Student: The target is the ribonuclease VapC from Hyphomicrobiales: MIDASALLAILLEEPEARNVRGRIASADGPFTSPLAIYETVARLVRLYGMSPQQADAIVRALLKEYGAKIVDVDDTITPHALDALDRYGRGRHPARLNFGDCFAYACARAHDAPLIYKGDDFAKTDLA

The starting binder is an antibody Fv, with its heavy chain (HC) and light chain (LC) each numbered sequentially: VH: QVQLQQPGAELVKPGASVKVSCKASGYDITDLIIYWVKQRPGQGLEWIGRINPYNGNTNYNQKFKGKATLTVDKSSSTAYMQLSSLTSEDSAVYYCAIEFFSDLRPMEYWGQGTSVTVSS VL: DIVMTQSQKFMSTSVGDRVSVTCKASQNVDSYLAWYQQKPGQSPKALIYSASSRQSGVPDRFTGSGSGTDFTLTISNVQSEDLAEYFCQQYDNLPLTFGAGTKLELK

Where does it sit?

Tutor: It covers a mostly helical patch of the target. The HC faces the stretch from R46 to Q54 and reaches L11, while the LC faces L12, the acidic E13 and E14, and the basic R43 and R46. All structures and binding changes here are computed by a model, not measured.

Student: If HC N52M + LC N93D were made, would the predicted binding be stronger or weaker?

Tutor: Far weaker. HC N52, in CDR-H2, hydrogen-bonds to the target's G49 backbone and Q54, which methionine cannot reproduce. LC N93 only grazes the target's R46. The variant has no reliable pose, so blaming the lost bonds is an inference.

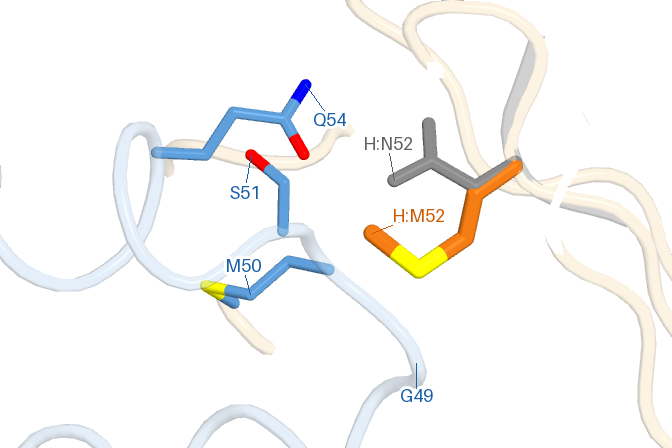
HC N52M overlaid on the earlier pose near target G49 and Q54, with the old side chain gray, the new orange and target residues blue. Throughout, dashed lines are the polar contacts of just the one model drawn; only those that persist from model to model count as bonds in the text.

Student: Does HC S102T + L104G show enhanced predicted affinity over the running best?

Tutor: No, greatly diminished. In CDR-H3, S102 hardly reaches the target, but L104 nestles among its L11, L12, L44, Y48 and I58. The model cannot place the variant with confidence. Glycine probably empties that hydrophobic contact and loosens the loop, though the substitutions are not separated.

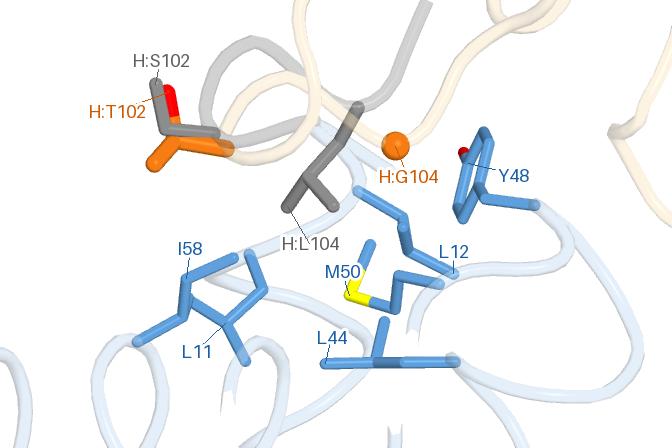
HC S102T + L104G overlaid on the earlier pose near target L11, L44, Y48 and I58.

Student: Is HC N59Y + F101I predicted to help or hurt?

Tutor: Neither. Isoleucine at HC 101 keeps the target's M50 and Q54 but loses I58, so the ring seems dispensable. HC 59 goes from brushing the target's G49 to no lasting contact. The starting design remains the running best.

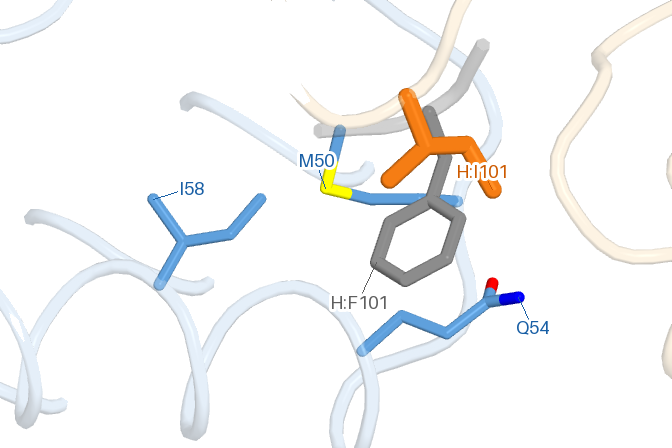
HC F101I beside target M50, Q54 and I58.

Student: I'm deciding whether to order HC N55D. Is it expected to bind better or worse?

Tutor: Better, and it becomes the running best. Both asparagine and aspartate at this CDR-H2 position only skim the target's S51, so the contacts do not explain the gain.

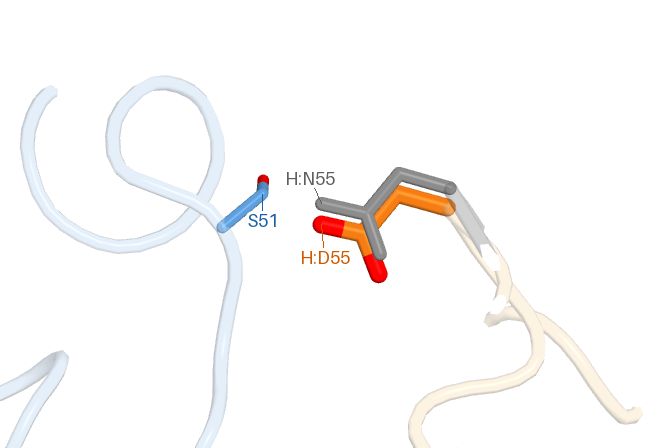
HC N55D beside target S51.

Student: Claim: LC S31Y + Y32Q is a better predicted binder than the running best. Agree or disagree?

Tutor: Agree, and both are carried forward. In CDR-L1, S31 touches only the target's E14, whereas tyrosine lies against E14 and P15 and hydrogen-bonds to E16. Glutamine at LC 32 keeps the contacts with the target's R43 and L47 but gives up L12 and E14. The longer reach of LC Y31 plausibly helps, but the credit belongs to the pair.

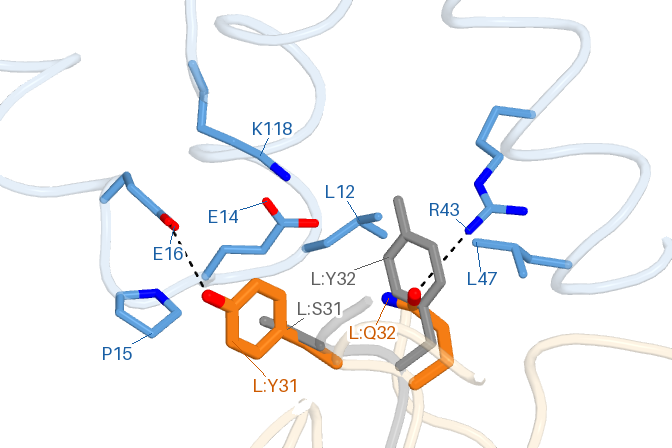
LC S31Y + Y32Q near target E14, P15, E16, R43 and L47.

Student: Would HC R50Y + Y54R make a stronger or weaker binder in the model?

Tutor: Much weaker. HC R50 hydrogen-bonds to the target's backbone at R46 and L47, and HC Y54 rests against its S51 and Q54. No dependable pose emerges afterward. Arginine suits the exposed carbonyls at a helix end, and tyrosine probably cannot replace it, though either substitution could contribute.

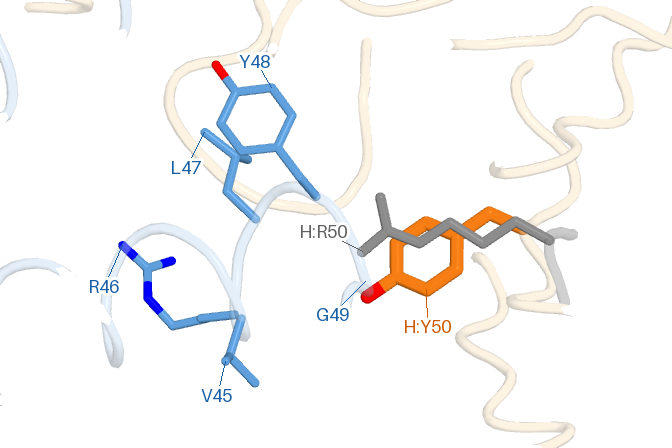
HC R50Y near target R46, L47, Y48 and G49.

Student: Does LC N93D alone enhance the computed affinity?

Tutor: No, it is comparable, and is not kept. This CDR-L3 position goes from no regular contact to a salt bridge with the target's R46, perhaps too exposed to water to pay. Its harmlessness here points toward HC N52M as the trouble in the first round.

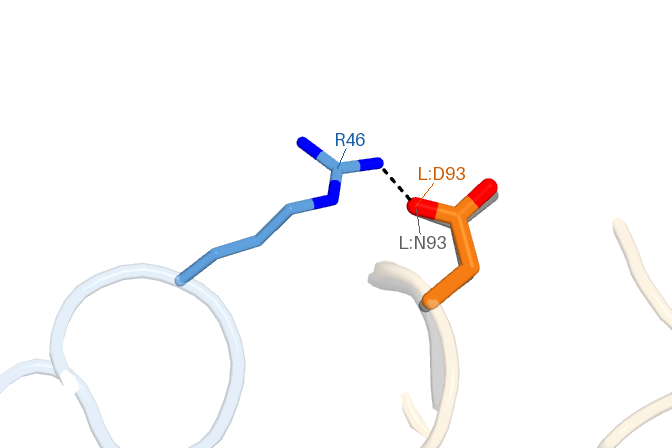
LC N93D beside target R46.

Student: Does HC L104M + LC Y31I help or hurt the prediction?

Tutor: It hurts badly. Methionine at HC 104 keeps the target's L11 and Y48 but loses L44 and I58. Isoleucine at LC 31 keeps E14 but loses P15 and the hydrogen bond to E16. Two regions thin out together, so the damage cannot be apportioned.

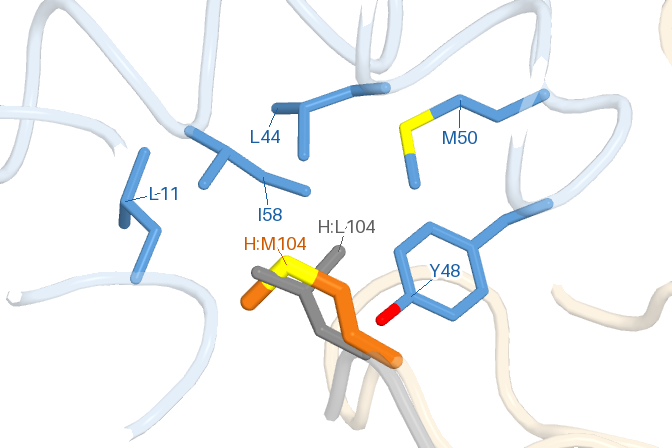
HC L104M near target L11, L44, Y48 and I58.

Student: Suppose I order HC E99L + LC N93E. Should I expect better or worse binding?

Tutor: Better, by prediction, and this is the new running best. HC 99, in CDR-H3, lies against the target's Y48 before and after, and leucine may suit that ring without the cost of burying a charge. LC E93 makes only a glancing contact with the target's R46. Neither substitution is tested alone.

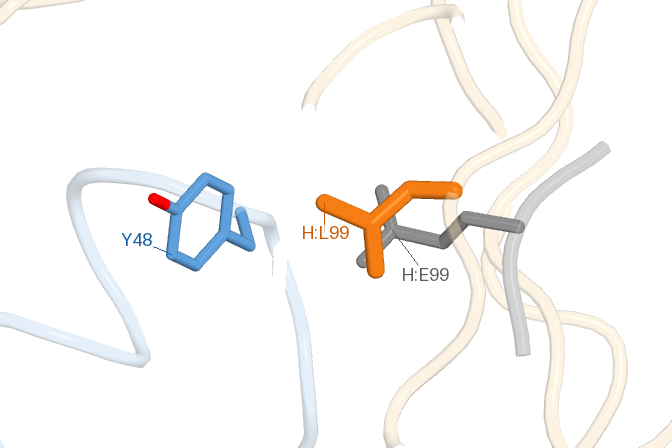
HC E99L beside target Y48.

Student: Claim: HC N52Q improves modelled binding. Agree or disagree?

Tutor: Disagree; it is far worse. Glutamine still hydrogen-bonds to the target's Q54 and now touches M50, but its backbone bond moves from G49 to S51. With the same amide just one carbon longer, this suggests that asparagine's exact reach matters, which also fits the methionine result.

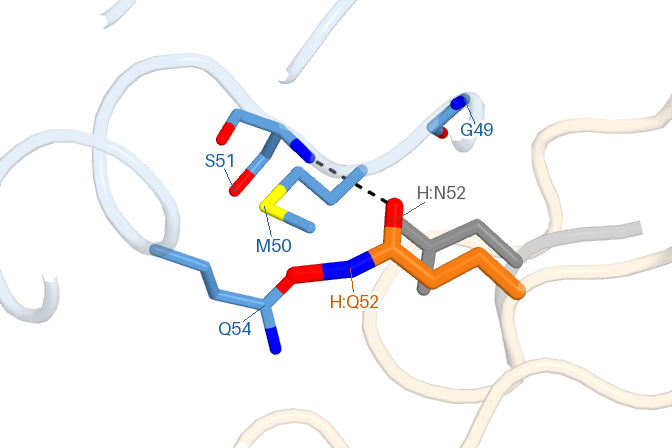
HC N52Q near target G49, M50, S51 and Q54.

Student: With HC Y54E + LC Q55Y, is predicted binding stronger or weaker?

Tutor: Neither; it is comparable to before. Glutamate at HC 54 keeps the target's Q54 and loses S51, while LC 55 stays off the target in both forms. An aromatic ring seems optional at HC 54.

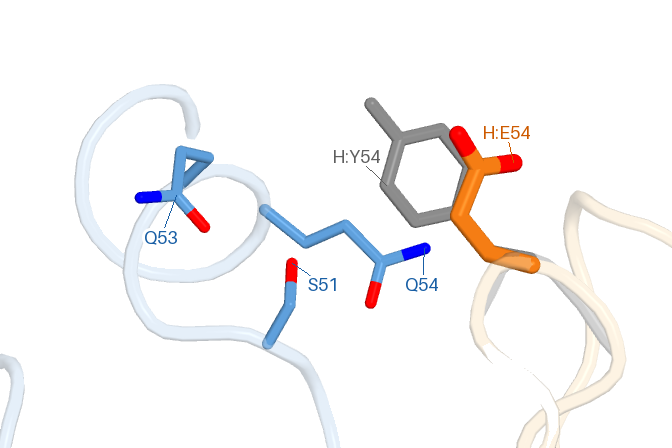
HC Y54E near target S51, Q53 and Q54.

Student: Does LC Q55Y + E93D show enhanced affinity in the model?

Tutor: No, comparable. LC 55 again has no lasting contact. Aspartate at LC 93 turns a faint touch of the target's R46 into a salt bridge, again without evident benefit, so the running best keeps glutamate.

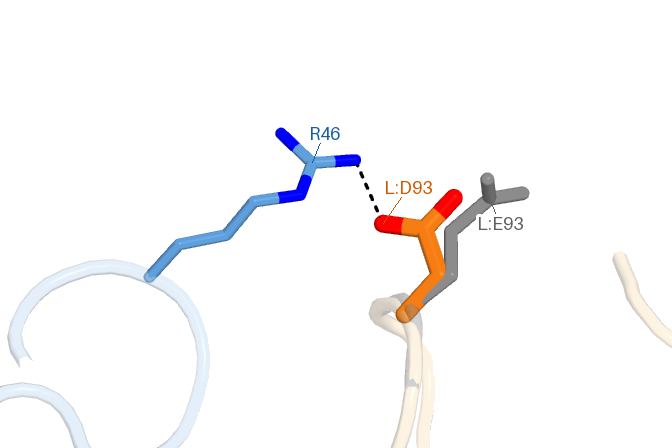
LC E93D beside target R46.

Student: Is HC R50K + LC Y49L expected to help or hurt?

Tutor: It hurts. Lysine at HC 50 keeps the charge but loses the bonds to the target's R46 and L47 backbone and the contact with Y48, touching G49 instead. At LC 49, a framework position, leucine loses tyrosine's packing and hydrogen bond with the target's E13, and LC S53 lets go of E13 too. Either set of losses could account for the drop.

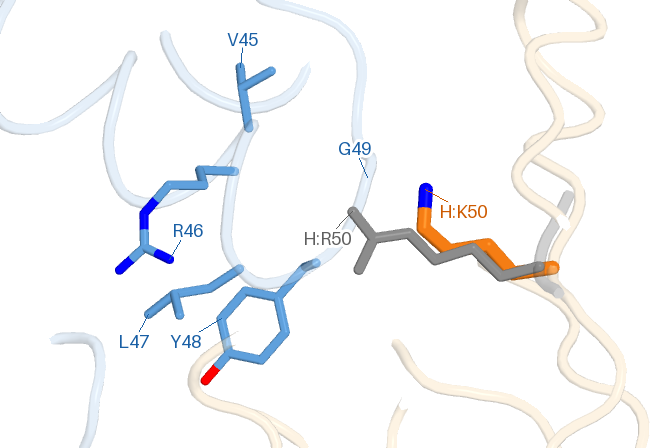
HC R50K near target R46, L47, Y48 and G49.

Student: I'm considering ordering LC D30G + D92Y. Is its predicted binding better or worse?

Tutor: Neither, it's about the same. Glycine at LC 30 removes a salt bridge with the target's K118, but also an unfavorable approach to E14. Tyrosine at LC 92 loses salt bridges with the target's R43 and R46 while keeping a backbone hydrogen bond to R46. These charge pairs may add little overall, or the effects may offset.

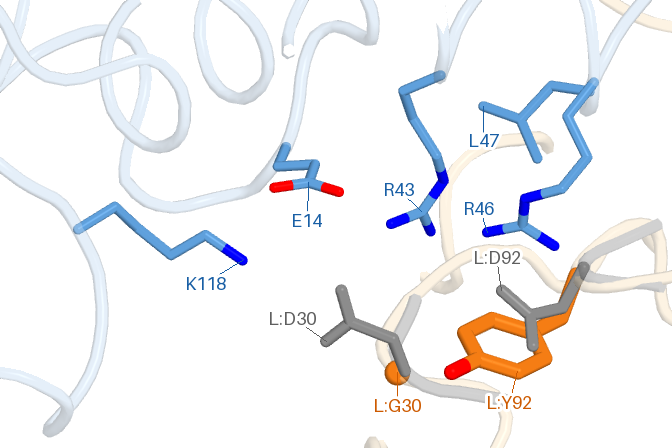
LC D30G + D92Y near target E14, R43, R46 and K118.

Student: Claim: LC D30K + Q32H is predicted to outbind the running best. Agree or disagree?

Tutor: Disagree; it's about equal. Lysine at LC 30 gives up the target's K118 and trades repulsion from E14 for repulsion from R43, which also loses its salt bridge with LC D92. Histidine at LC 32 settles against the target's L47, where glutamine now has only light contacts. This mixed-charge edge appears tolerant.

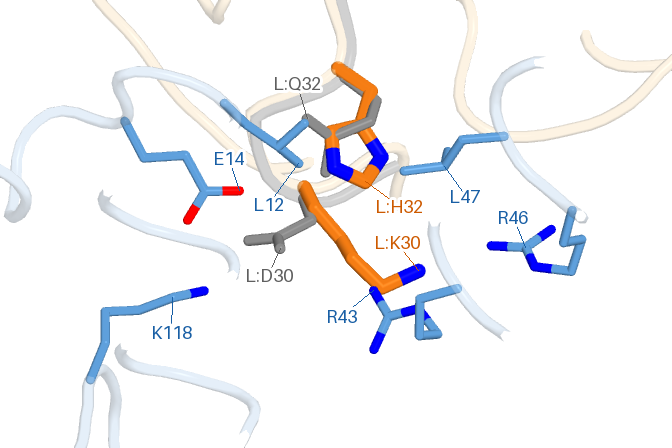
LC D30K + Q32H near target E14, R43, L47 and K118.

Student: Would you call HC I33H + L104F a stronger or weaker predicted binder?

Tutor: Far weaker. HC I33, in CDR-H1, lightly touches the target's Y48 to M50, and HC L104 sits against L11 and Y48. The variant yields no trustworthy pose. The rings may crowd the interface, but that is conjecture.

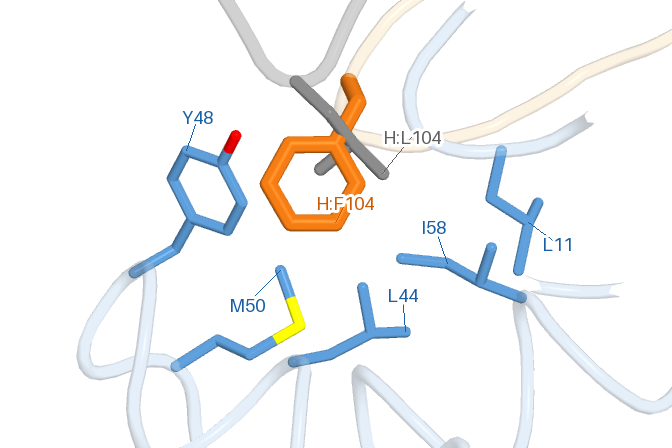
HC L104F near target L11, L44, Y48 and I58.

Student: Does LC D30E enhance predicted affinity over the running best?

Tutor: No, comparable. The longer acid moves its salt bridge from the target's K118 to R43 and remains close to E14, apparently an even exchange.

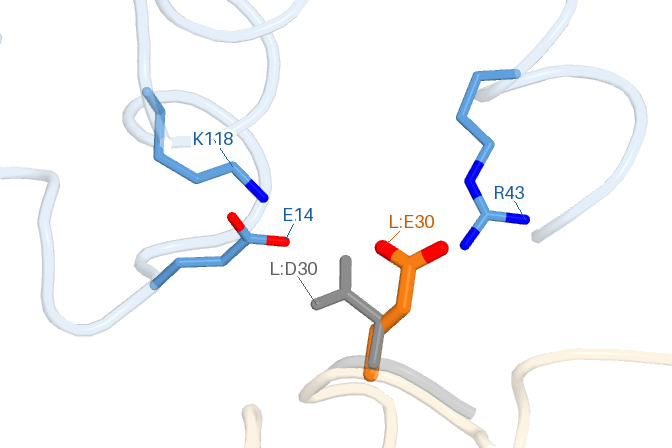
LC D30E near target E14, R43 and K118.

Student: Which design comes out best overall?

Tutor: The one carrying HC N55D + E99L and LC S31Y + Y32Q + N93E. It is predicted to bind far better than the start, with moderate confidence in its interface: VH: QVQLQQPGAELVKPGASVKVSCKASGYDITDLIIYWVKQRPGQGLEWIGRINPYDGNTNYNQKFKGKATLTVDKSSSTAYMQLSSLTSEDSAVYYCAILFFSDLRPMEYWGQGTSVTVSS VL: DIVMTQSQKFMSTSVGDRVSVTCKASQNVDYQLAWYQQKPGQSPKALIYSASSRQSGVPDRFTGSGSGTDFTLTISNVQSEDLAEYFCQQYDELPLTFGAGTKLELK

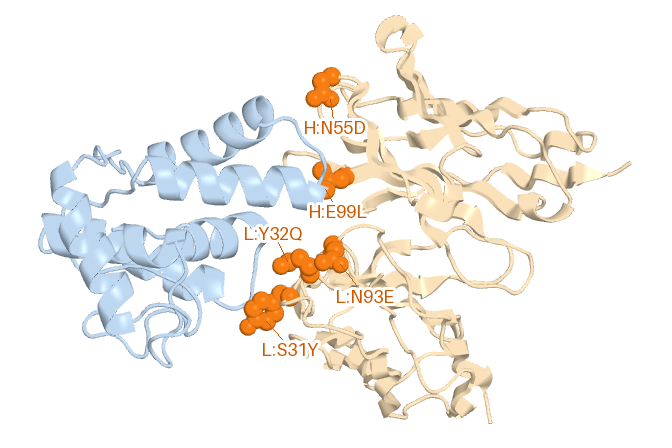
The final complex, with the target pale blue, the binder pale orange and side chains that differ from the start as orange spheres.

Student: So what does this target want from a binder?

Tutor: The predictions favor precise hydrogen bonding around the target's R46 to G49 backbone, from arginine at HC 50 and asparagine at HC 52, which also holds Q54. Beside that, they favor leucines at HC 99 and 104 against the target's Y48, with HC 104 reaching L11, and a hydrophobic side chain at HC 101 against M50. They also favor aspartate at HC 55, for unclear reasons, and tyrosines at LC 31 and 49 along the target's E13 to E16.

They argue against lengthening HC N52 or replacing HC R50 or L104, although only N52 is tested alone. Rearranging charges at LC 30, 92 and 93 mostly changes little, so an extra salt bridge there is no reason by itself to expect tighter binding.